# Recognizing a GCN5-related acetyltransferase with a helical minibinder

A leucine projecting from a helix marked the binding site on this target, a GCN5-related N-acetyltransferase from Desulforamulus. With a nearby valine it formed a nonpolar patch, bordered by charged side chains and loops with accessible backbone groups.

The target sequence was: MIIRRALQKESLQLSALALRSKKFWGYNNDFIERCCQELVLSPEYIATSQVYVLKNEQIWGFYGMSGKDSEASLDYLFIEPSKINHGYGRSLWLHAVKKATELGFNSILIDSDPNAKGFYLAMGAKQIGEVSSGSIPGRLLPLFCYTIDRFTV

The starting binder, 71 residues long, was: VIRSAPSREERRRLFARMSVAELIELYAEYDEMAEDEGASEEEEEILEQIHDFVMRLARRYRARRGAPFAR

Modelled complex:
């Protein structure tokens, strides 16, 4: 099992994983059709952002993180449905925090799926508000912030 | 019953009627078959064609919004 940088040619493979993971939470096809365009990773995004896969025989999960100035944005964090609850989400998250730290970010922002609130709380992020979903009118997404503290190591 | 494989043009017309979610699911089906047997040149072409359709649709969606996902 390794965590490595995603390849640009994996863009749709990762997008399909994101779609399967989203469907796992019980969202119906109409909801999925409304949000699926936001789940698509482009080769350009992979090339210009921090996109990493957790791989064994297959890709079991990935994250995508971008950033500007001092704030990173965790744009994607998805685990293959059959691999959920095996600690792989935490492994990818810790890798993302390390990357954000190395790149000089002071915080990581997450527009979280409501079903993932418990995960980000457990990782030590704090909910600082809500933001409107770009795809689903009236839907609010929990907004989390994880503060990177280089002085407590 | 054996049916003719669709041409590149027939595939273009089919994909133009499909949603992004349907195209992603079709991509995953073809990609899974290619991994099991190794991709032929035809399978690689089909995968590339689906990829181009998905990226075109996603790019138009993001251009209209002017913002990336989860910002």
């Amino acid at each position: 099992m390794i965590i490595r940088r995603a390849l640009q040619k994996e863009s749709l493979q990762l997008s399909a994983l994101a779609l399967r993971s989203k469907k796992f939470w019980g969202y119906n096809n109409d909801f999925i059709e409304r949000c699926c365009q936001e789940l698509v990773l482009s080769p350009e995004y992979i090339a210009t952002s921090q996109v990493y896969v957790l791989k064994n025989e297959q890709i079991w999960g990935f994250y995508g993180m971008s950033g500007k100035d001092s704030e990173a944005s965790l744009d994607y964090l998805f685990i293959e449905p059959s691999k959920i609850n095996h600690g792989y989400g935490r492994s990818l998250w810790l890798h993302a925090v390390k990357k954000a730290t190395e790149l000089g970010f002071n915080s990581i922002l997450i527009d979280s799926d409501p079903n993932a609130k418990g995960f980000y709380l457990a990782m030590g992020a704090k909910q600082i508000g809500e933001v409107s979903s770009g795809s689903i009118p009236g839907r609010l997404l929990p907004l989390f912030c994880y503060t990177i503290d280089r002085f407590t190591v | 019953v054996i049916r003719s494989a669709p041409s590149r043009e027939e595939r273009r017309r089919l994909f133009a009627r499909m949603s992004v979610a349907e195209l992603i699911e079709l991509y995953a089906e073809y990609d899974e078959m290619a991994e099991d047997e190794g991709a032929s040149e035809e399978e690689e072409e089909i995968l590339e064609q689906i990829h181009d359709f998905v990226m075109r649709l996603a790019r138009r969606y993001r251009a209209r919004r002017g913002a990336p996902f989860a910002r």

Binder helices 2 and 3 covered the site. Their Tyr27, His51, Val54 and Met55 gathered around that leucine, target Leu12, while Val54, Met55 and Ala58 of the binder lay against target Val40. Each mutant was made from the best design so far, called the parent. All structures and binding outcomes here were computed predictions, untested by experiment.

## Glu37 to Arg and Tyr61 to Trp

The modeled complex suggested that changing Glu37 to Arg and Tyr61 to Trp tightened binding. Binder position 37, in helix 2, had no lasting contact in either form. In helix 3, Tyr61 had rested on target Gln37 and hydrogen-bonded to the Gly134 backbone. Tryptophan gave up that bond but spread across target Gln37, Glu38 and Ser135, and binder Arg62 gained a hydrogen bond to the target Gln37 backbone. The broader ring was a plausible cause, though it was not tested alone. Both changes were kept.

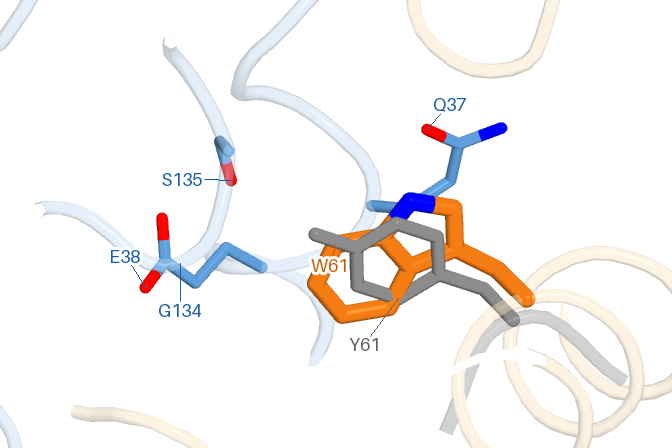
Tyr61 to Trp beside target Gln37, Glu38, Gly134 and Ser135, with the old side chain gray, the new one orange and target residues blue. The close-ups each come from a single predicted structure, whose polar contacts are dashed; the discussion ignores those that don't recur across predictions.

## Glu35 to Leu, Arg59 to Asn and Arg71 to Tyr

For predicted binding, changing Glu35 to Leu, Arg59 to Asn and Arg71 to Tyr was detrimental. Leu35 in helix 2 met target Gln58, and Tyr71 at the binder's tail met target Asp111. However, Asn59 in helix 3 could not preserve arginine's salt bridge to target Glu44, and binder His51, Trp61 and Arg62 also lost contacts. These losses may have outweighed the new packing. The parent was retained.

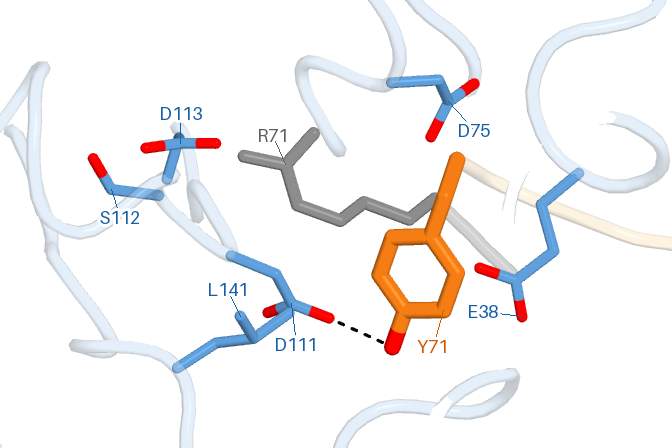
Arg71 to Tyr near target Glu38, Asp75, Asp111 and Asp113.

## Ile24 to Val and Arg62 to Lys

Once Ile24 to Val and Arg62 to Lys were introduced, the modeled interaction weakened. The smaller valine in helix 2 still reached target Ser15, Ala16 and Leu19. Lysine, lacking arginine's branched array of hydrogen-bond donors, lost the bonds to the target backbone at Gln37 and Val40, which may explain the decline. Binder Phe69 also moved to different partners. Neither change was kept.

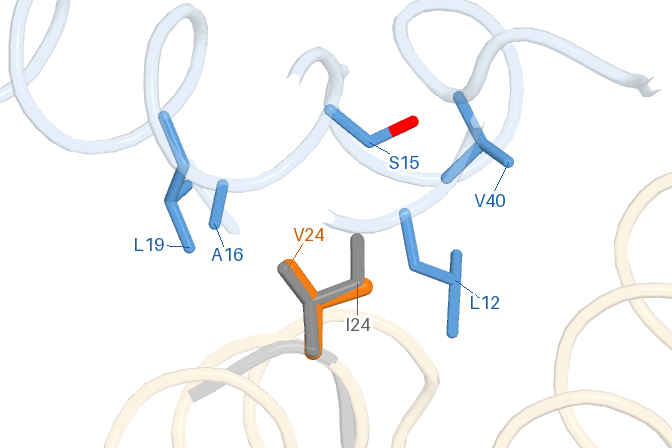
Ile24 to Val among target Leu12, Ser15, Ala16, Leu19 and Val40.

## Arg59 to Glu and Arg71 to His

The model suggested that Arg59 to Glu with Arg71 to His left binding about the same. The salt bridge to target Glu44 disappeared, as did binder Arg62's bond to target Gln37. His71 settled against target Asp75 and Asp111, which arginine had only brushed. Either the lost bonds mattered little or the histidine compensated. The parent stayed in place.

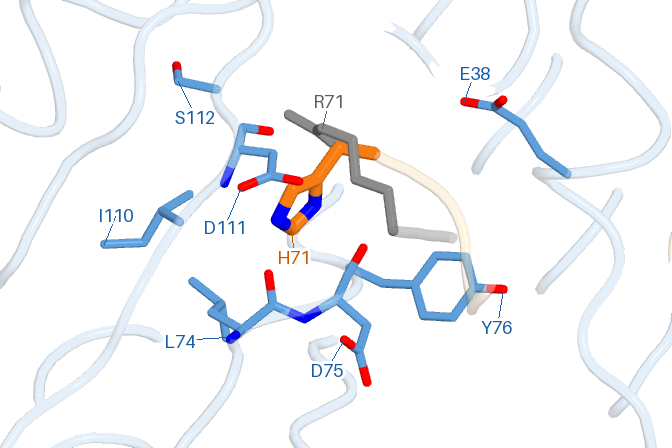
Arg71 to His near target Glu38, Asp75, Tyr76 and Asp111.

## Met55 to Gln, Ala67 to Leu and Phe69 to Val

Changing Met55 to Gln, Ala67 to Leu and Phe69 to Val was beneficial for predicted binding. Methionine had lain across target Leu12, Val40, Ser42 and Pro43. Glutamine stayed against target Ser42 and hydrogen-bonded to the Leu41 backbone, suggesting that an amide suited this loop. In the binder's tail, Leu67 grazed target Gly134, while Val69 abandoned phenylalanine's contacts with target Tyr45, Asp75 and Tyr76. Binder Trp61 lost touch with target Ser135. The contributions could not be separated, and all three changes were carried forward.

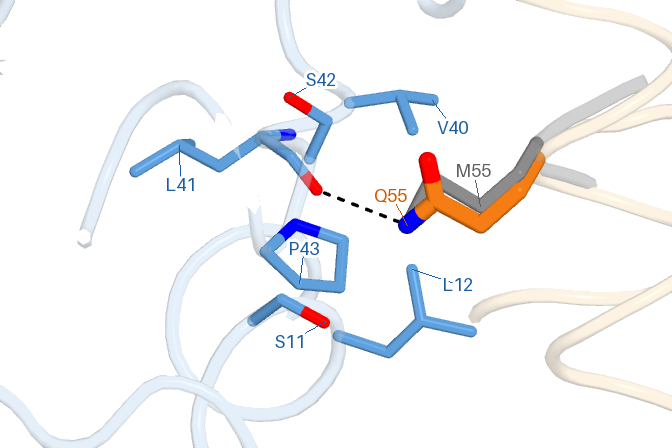
Met55 to Gln beside target Leu12, Val40, Leu41, Ser42 and Pro43.

## Phe53 to Tyr and Ala70 to Asn

With Phe53 to Tyr and Ala70 to Asn in place, the computed interaction strengthened. Neither ring at position 53, in helix 3, engaged the target steadily. Ala70 had also been free, but Asn70 hydrogen-bonded to target Ser42 through its own backbone. Any benefit from its side chain may therefore have been indirect, perhaps through the shape of the tail. This mutant became the parent.

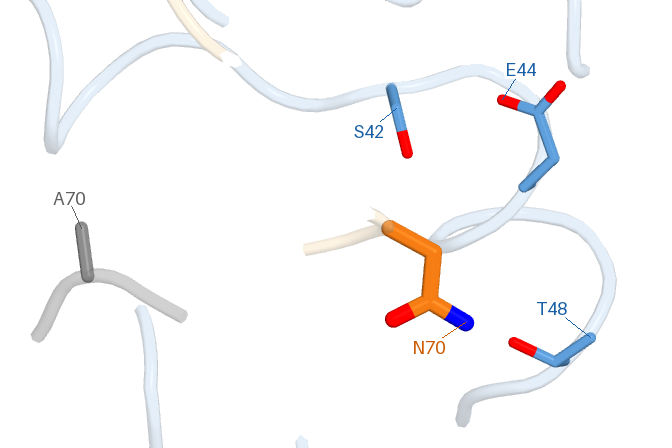
Ala70 to Asn near target Ser42, Glu44 and Thr48, with the old binder superimposed on the new pose.

## Val54 to Ile and Trp61 to Phe

The modeled complex indicated that Val54 to Ile with Trp61 to Phe loosened binding. Isoleucine kept valine's partners, target Leu12 and Val40. In this parent, Trp61 spanned target Gln37, Glu38, Gly134 and Ser135, whereas phenylalanine reached only Gln37. The smaller ring seemed unable to bridge the target's helix and loop, and the pair was discarded.

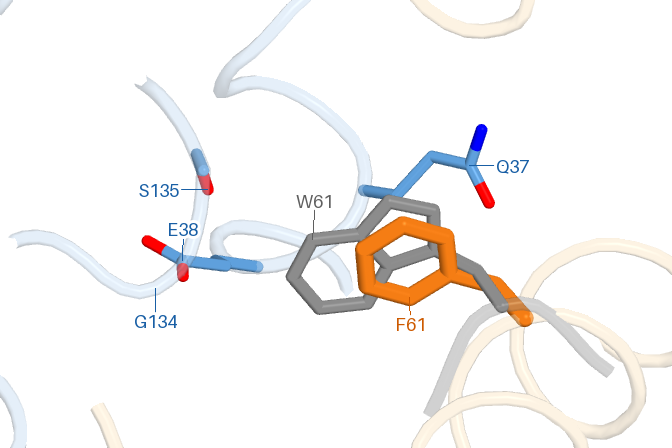
Trp61 to Phe beside target Gln37, Glu38, Gly134 and Ser135.

## Val20 to Thr, Ala21 to Gly and Asn70 to Arg

For expected binding, Val20 to Thr, Ala21 to Gly and Asn70 to Arg were together unfavorable. At the start of helix 2, Thr20 preserved valine's packing and added a hydrogen bond to target Gln37. Gly21, however, lacked the methyl group that had rested on target Leu19 and Cys36, and glycine generally destabilizes helices. Arg70 lost the bond to target Ser42. Either loss could have contributed, and the parent stood.

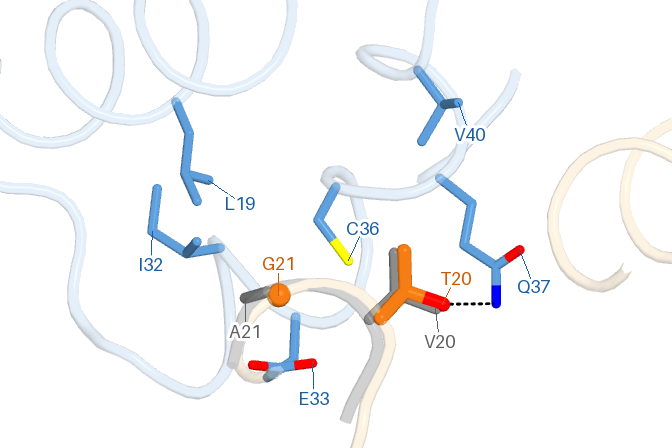
Val20 to Thr and Ala21 to Gly near target Leu19, Glu33, Cys36 and Gln37.

## Ala21 to Leu and Tyr27 to His

Once Ala21 to Leu and Tyr27 to His were made, the predicted interaction weakened. Leu21 reached target Lys23, Ile32 and Glu33 as well as Cys36, but both it and binder Glu25 lost contact with target Leu19. His27 still met target Leu12, though with a smaller, more polar ring that may have suited leucine less well. The changes were dropped.

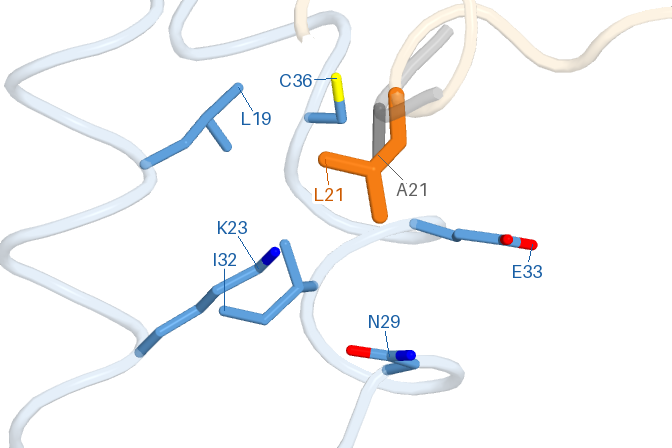
Ala21 to Leu among target Leu19, Lys23, Ile32, Glu33 and Cys36.

## Tyr27 to Ala, Leu57 to Phe and Arg71 to Asn

Modeling suggested that Tyr27 to Ala, Leu57 to Phe and Arg71 to Asn greatly loosened binding. The mutant could not be placed reliably, so only the parent's contacts offered clues. There, Tyr27 covered target Leu12, Leu57 in helix 3 skimmed target Gln37, and Arg71 now lay against target Tyr45 and formed a salt bridge with Asp75. Removing the ring and the charge may have undermined separate parts of the interface. The parent was kept.

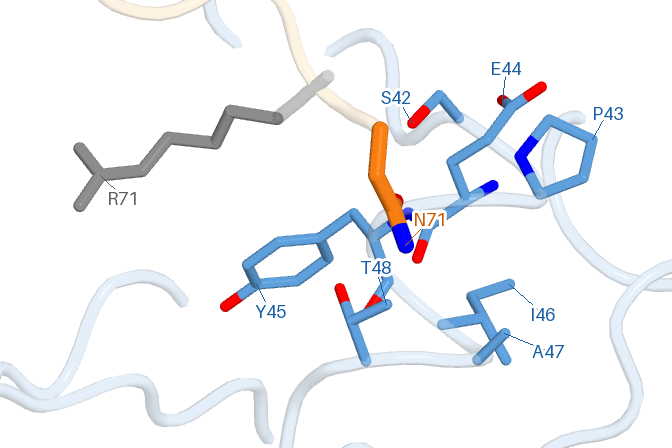
Arg71 to Asn near target Ser42, Glu44, Tyr45 and Thr48, with the mutant superimposed on the parent's pose.

## Ala58 to Leu and Arg71 to Lys

For modeled binding, Ala58 to Leu with Arg71 to Lys was strongly detrimental. Leu58 remained on target Val40, while Lys71 left target Tyr45 and Asp75 for a salt bridge with Asp111. Along binder helix 2, Ile24 gained contacts, but Val20, Ala21 and Glu25 each lost some packing. The bulkier leucine may have altered how the helices sat, although the rearranged tail could also have been responsible. Neither change was adopted.

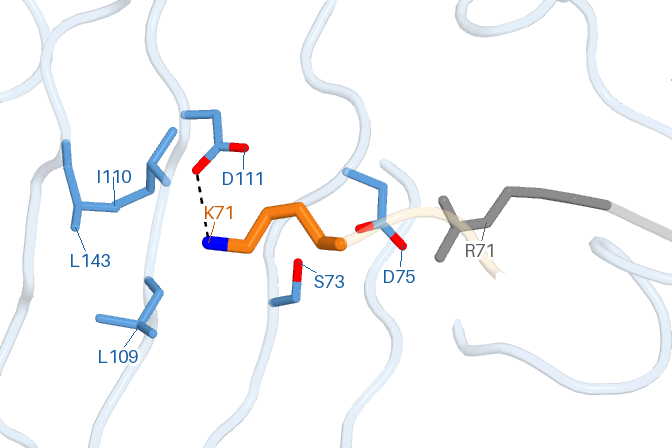
Arg71 to Lys near target Ser73, Asp75 and Asp111, with the old binder superimposed on the new pose.

## Glu25 to His and Arg65 to Glu

After Glu25 to His and Arg65 to Glu were introduced, the computed interaction weakened. His25 lost glutamate's salt bridge to target Lys23 and its packing against Leu19. In helix 3, Glu65, whose carboxylate cannot donate hydrogen bonds, lost arginine's bond to the target Gly134 backbone. New packing between binder Gln55 and target Pro43 apparently did not compensate, and the parent remained.

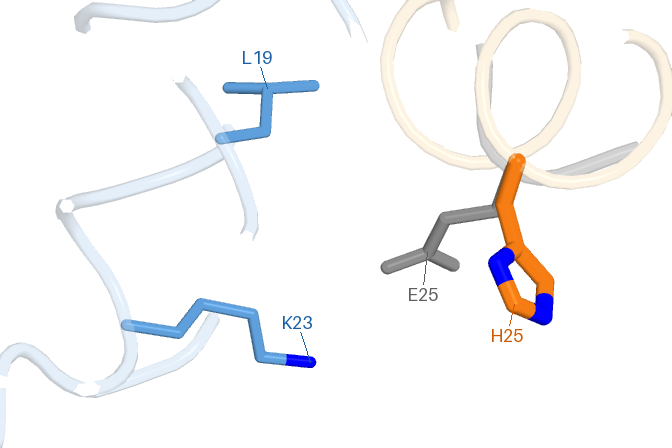
Glu25 to His beside target Leu19 and Lys23.

## Ala21 to Val, Tyr27 to Phe and Gln55 to Trp

The modeled complex suggested that Ala21 to Val, Tyr27 to Phe and Gln55 to Trp loosened binding considerably. Trp55 covered target Leu12 and the loop from Val40 to Pro43, and bonded to target Ser11 in place of the Leu41 backbone. Val21 exchanged target Leu19 for Ile32 and Glu33, and Phe27 touched target Gln13 as well as Leu12. The binder shifted as a whole, so the extra bulk may have gained local contacts at the expense of overall fit. The mutant was set aside.

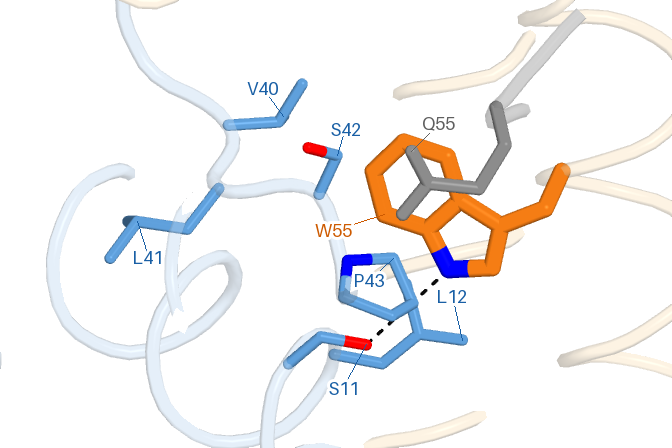
Gln55 to Trp beside target Ser11, Leu12 and Val40 through Pro43.

## Ala21 to Gly and Arg62 to His

Changing Ala21 to Gly and Arg62 to His was very damaging to predicted binding. Glycine again made only glancing contact with target Leu19 and Cys36. In this parent, Arg62 hydrogen-bonded to target Tyr76 and to the backbone of Gln37, Glu38 and Val40. The shorter histidine made none of these bonds, which probably helped make the decline steeper than in the earlier Gly21 mutant. The parent was retained.

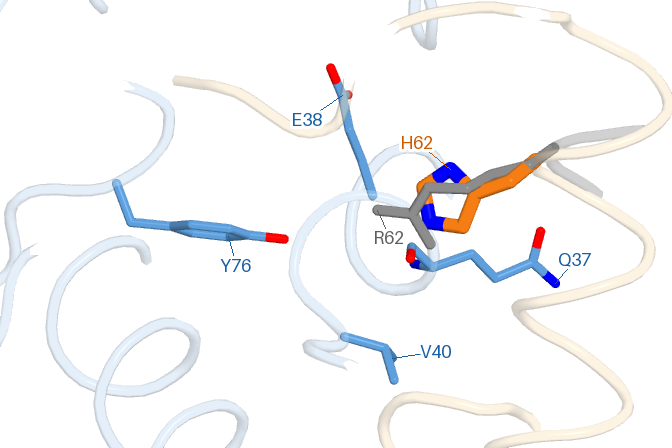
Arg62 to His among target Gln37, Glu38, Val40 and Tyr76.

## Ile24 to Asn, Ala28 to Glu and His51 to Asn

Once Ile24 to Asn, Ala28 to Glu and His51 to Asn were introduced, the predicted interaction weakened sharply, and no trustworthy arrangement emerged. In the parent, Ile24 lay on target Ala16 and Leu19, with binder Ala28 just reaching the former. Binder His51 hydrogen-bonded to target Ser11 and rested against Leu12 and Pro43. Burying an amide and a charge against nonpolar surface would likely be costly, as might losing the histidine. The changes were rejected.

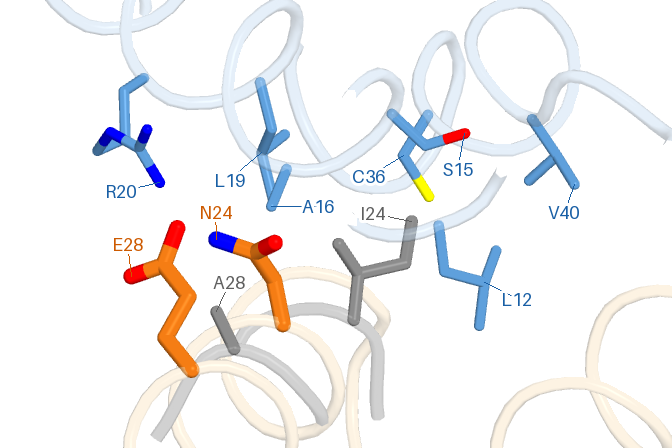
Ile24 to Asn and Ala28 to Glu near target Leu12, Ala16, Leu19 and Arg20, with the mutant overlaid on the parent's pose.

## Ser19 to Lys and Val54 to Trp

Modeling indicated that Ser19 to Lys with Val54 to Trp made binding far looser. This complex was also too uncertain to interpret. Ser19, in the loop before binder helix 2, had only brushed target Glu33, whereas Val54 had fitted against target Leu12 and Val40. An indole was plausibly too large for that space. The parent was unchanged.

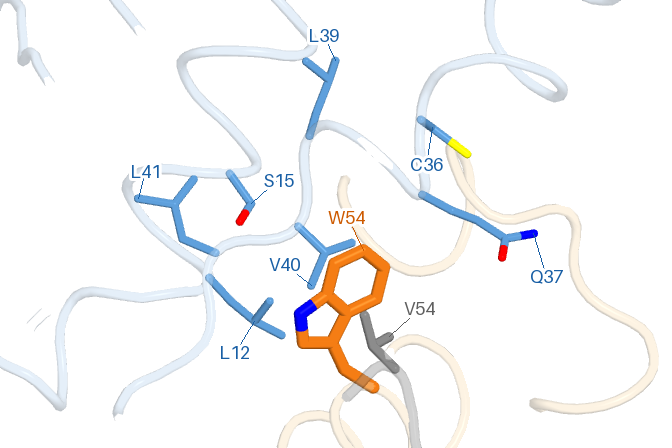
Val54 to Trp near target Leu12, Ser15, Cys36 and Val40, with the mutant overlaid on the parent's pose.

## Ala21 to Ser and Tyr27 to Asn

For computed binding, Ala21 to Ser with Tyr27 to Asn was highly unfavorable. Ser21 stayed on target Cys36 and gained a hydrogen bond to Glu33, but left Leu19. Asn27 still touched target Leu12. The contacts alone did not explain so large a decline, though polar groups may have made poor cover for the target's leucines. Neither change was kept.

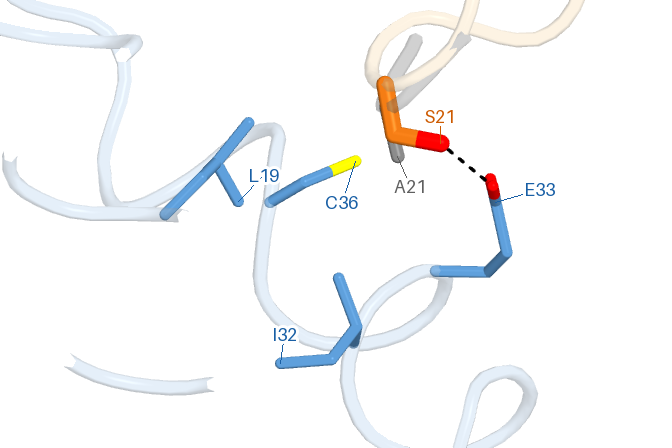
Ala21 to Ser among target Leu19, Ile32, Glu33 and Cys36.

## Tyr27 to His, Trp61 to Ser and Arg65 to Phe

With Tyr27 to His, Trp61 to Ser and Arg65 to Phe introduced, the modeled interaction weakened greatly. His27 remained on target Leu12, but Ser61 retained only target Gln37, and Phe65 lost the bond to target Gly134. Binder Arg62 also released the target Val40 backbone. Helix 3 thus appeared to lose its hold on the target loop around Gly134, and the mutant was discarded.

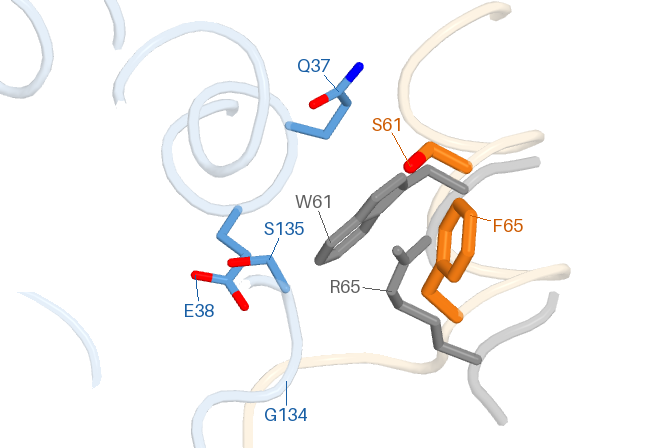
Trp61 to Ser and Arg65 to Phe beside target Gln37, Glu38, Gly134 and Ser135.

## The resulting binder

The best design carried Glu37 to Arg, Phe53 to Tyr, Met55 to Gln, Tyr61 to Trp, Ala67 to Leu, Phe69 to Val and Ala70 to Asn. Its interface was modeled with confidence, and its predicted binding was far better than that of the starting binder.

Its sequence was: VIRSAPSREERRRLFARMSVAELIELYAEYDEMAEDRGASEEEEEILEQIHDYVQRLARRWRARRGLPVNR

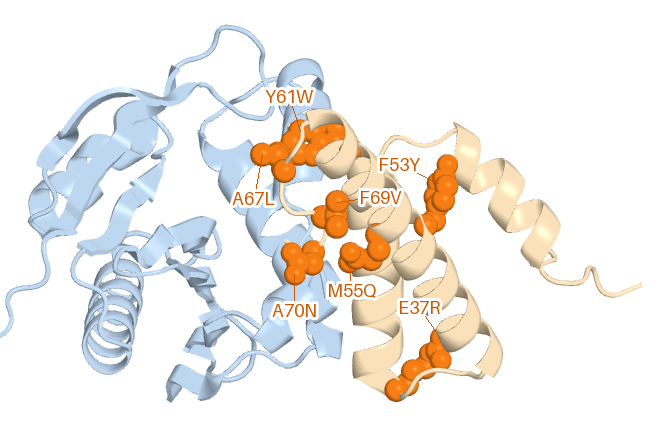
The whole final complex, with the target pale blue, the binder pale orange and side chains that differ from the start as orange spheres.

## What the target asked of a binder

Because changes came in groups, preferences at single positions remained inferences. The predictions favored closely fitted, largely nonpolar cover for target Leu12, Ala16, Leu19, Cys36 and Val40. The binder supplied alanine at 21 and 58, branched aliphatic side chains at 20, 24 and 54, tyrosine at 27 and a hydrogen-bonding histidine at 51.

Around this core, they favored a broad tryptophan ring at binder position 61 and hydrogen bonds from Gln55, Arg62 and Arg65 to the target's backbone. Binder Glu25 paired with target Lys23, while Asn70 and Arg71 held the tail against target Ser42 and Asp75. The salt bridge from binder Arg59 seemed less essential.

The predictions disfavored mutants that added bulk at binder positions 21, 54 or 58, put glycine at 21 or tryptophan at 55, placed small polar groups on the nonpolar patch, shrank the ring at 61, or replaced the arginines at 62 and 65.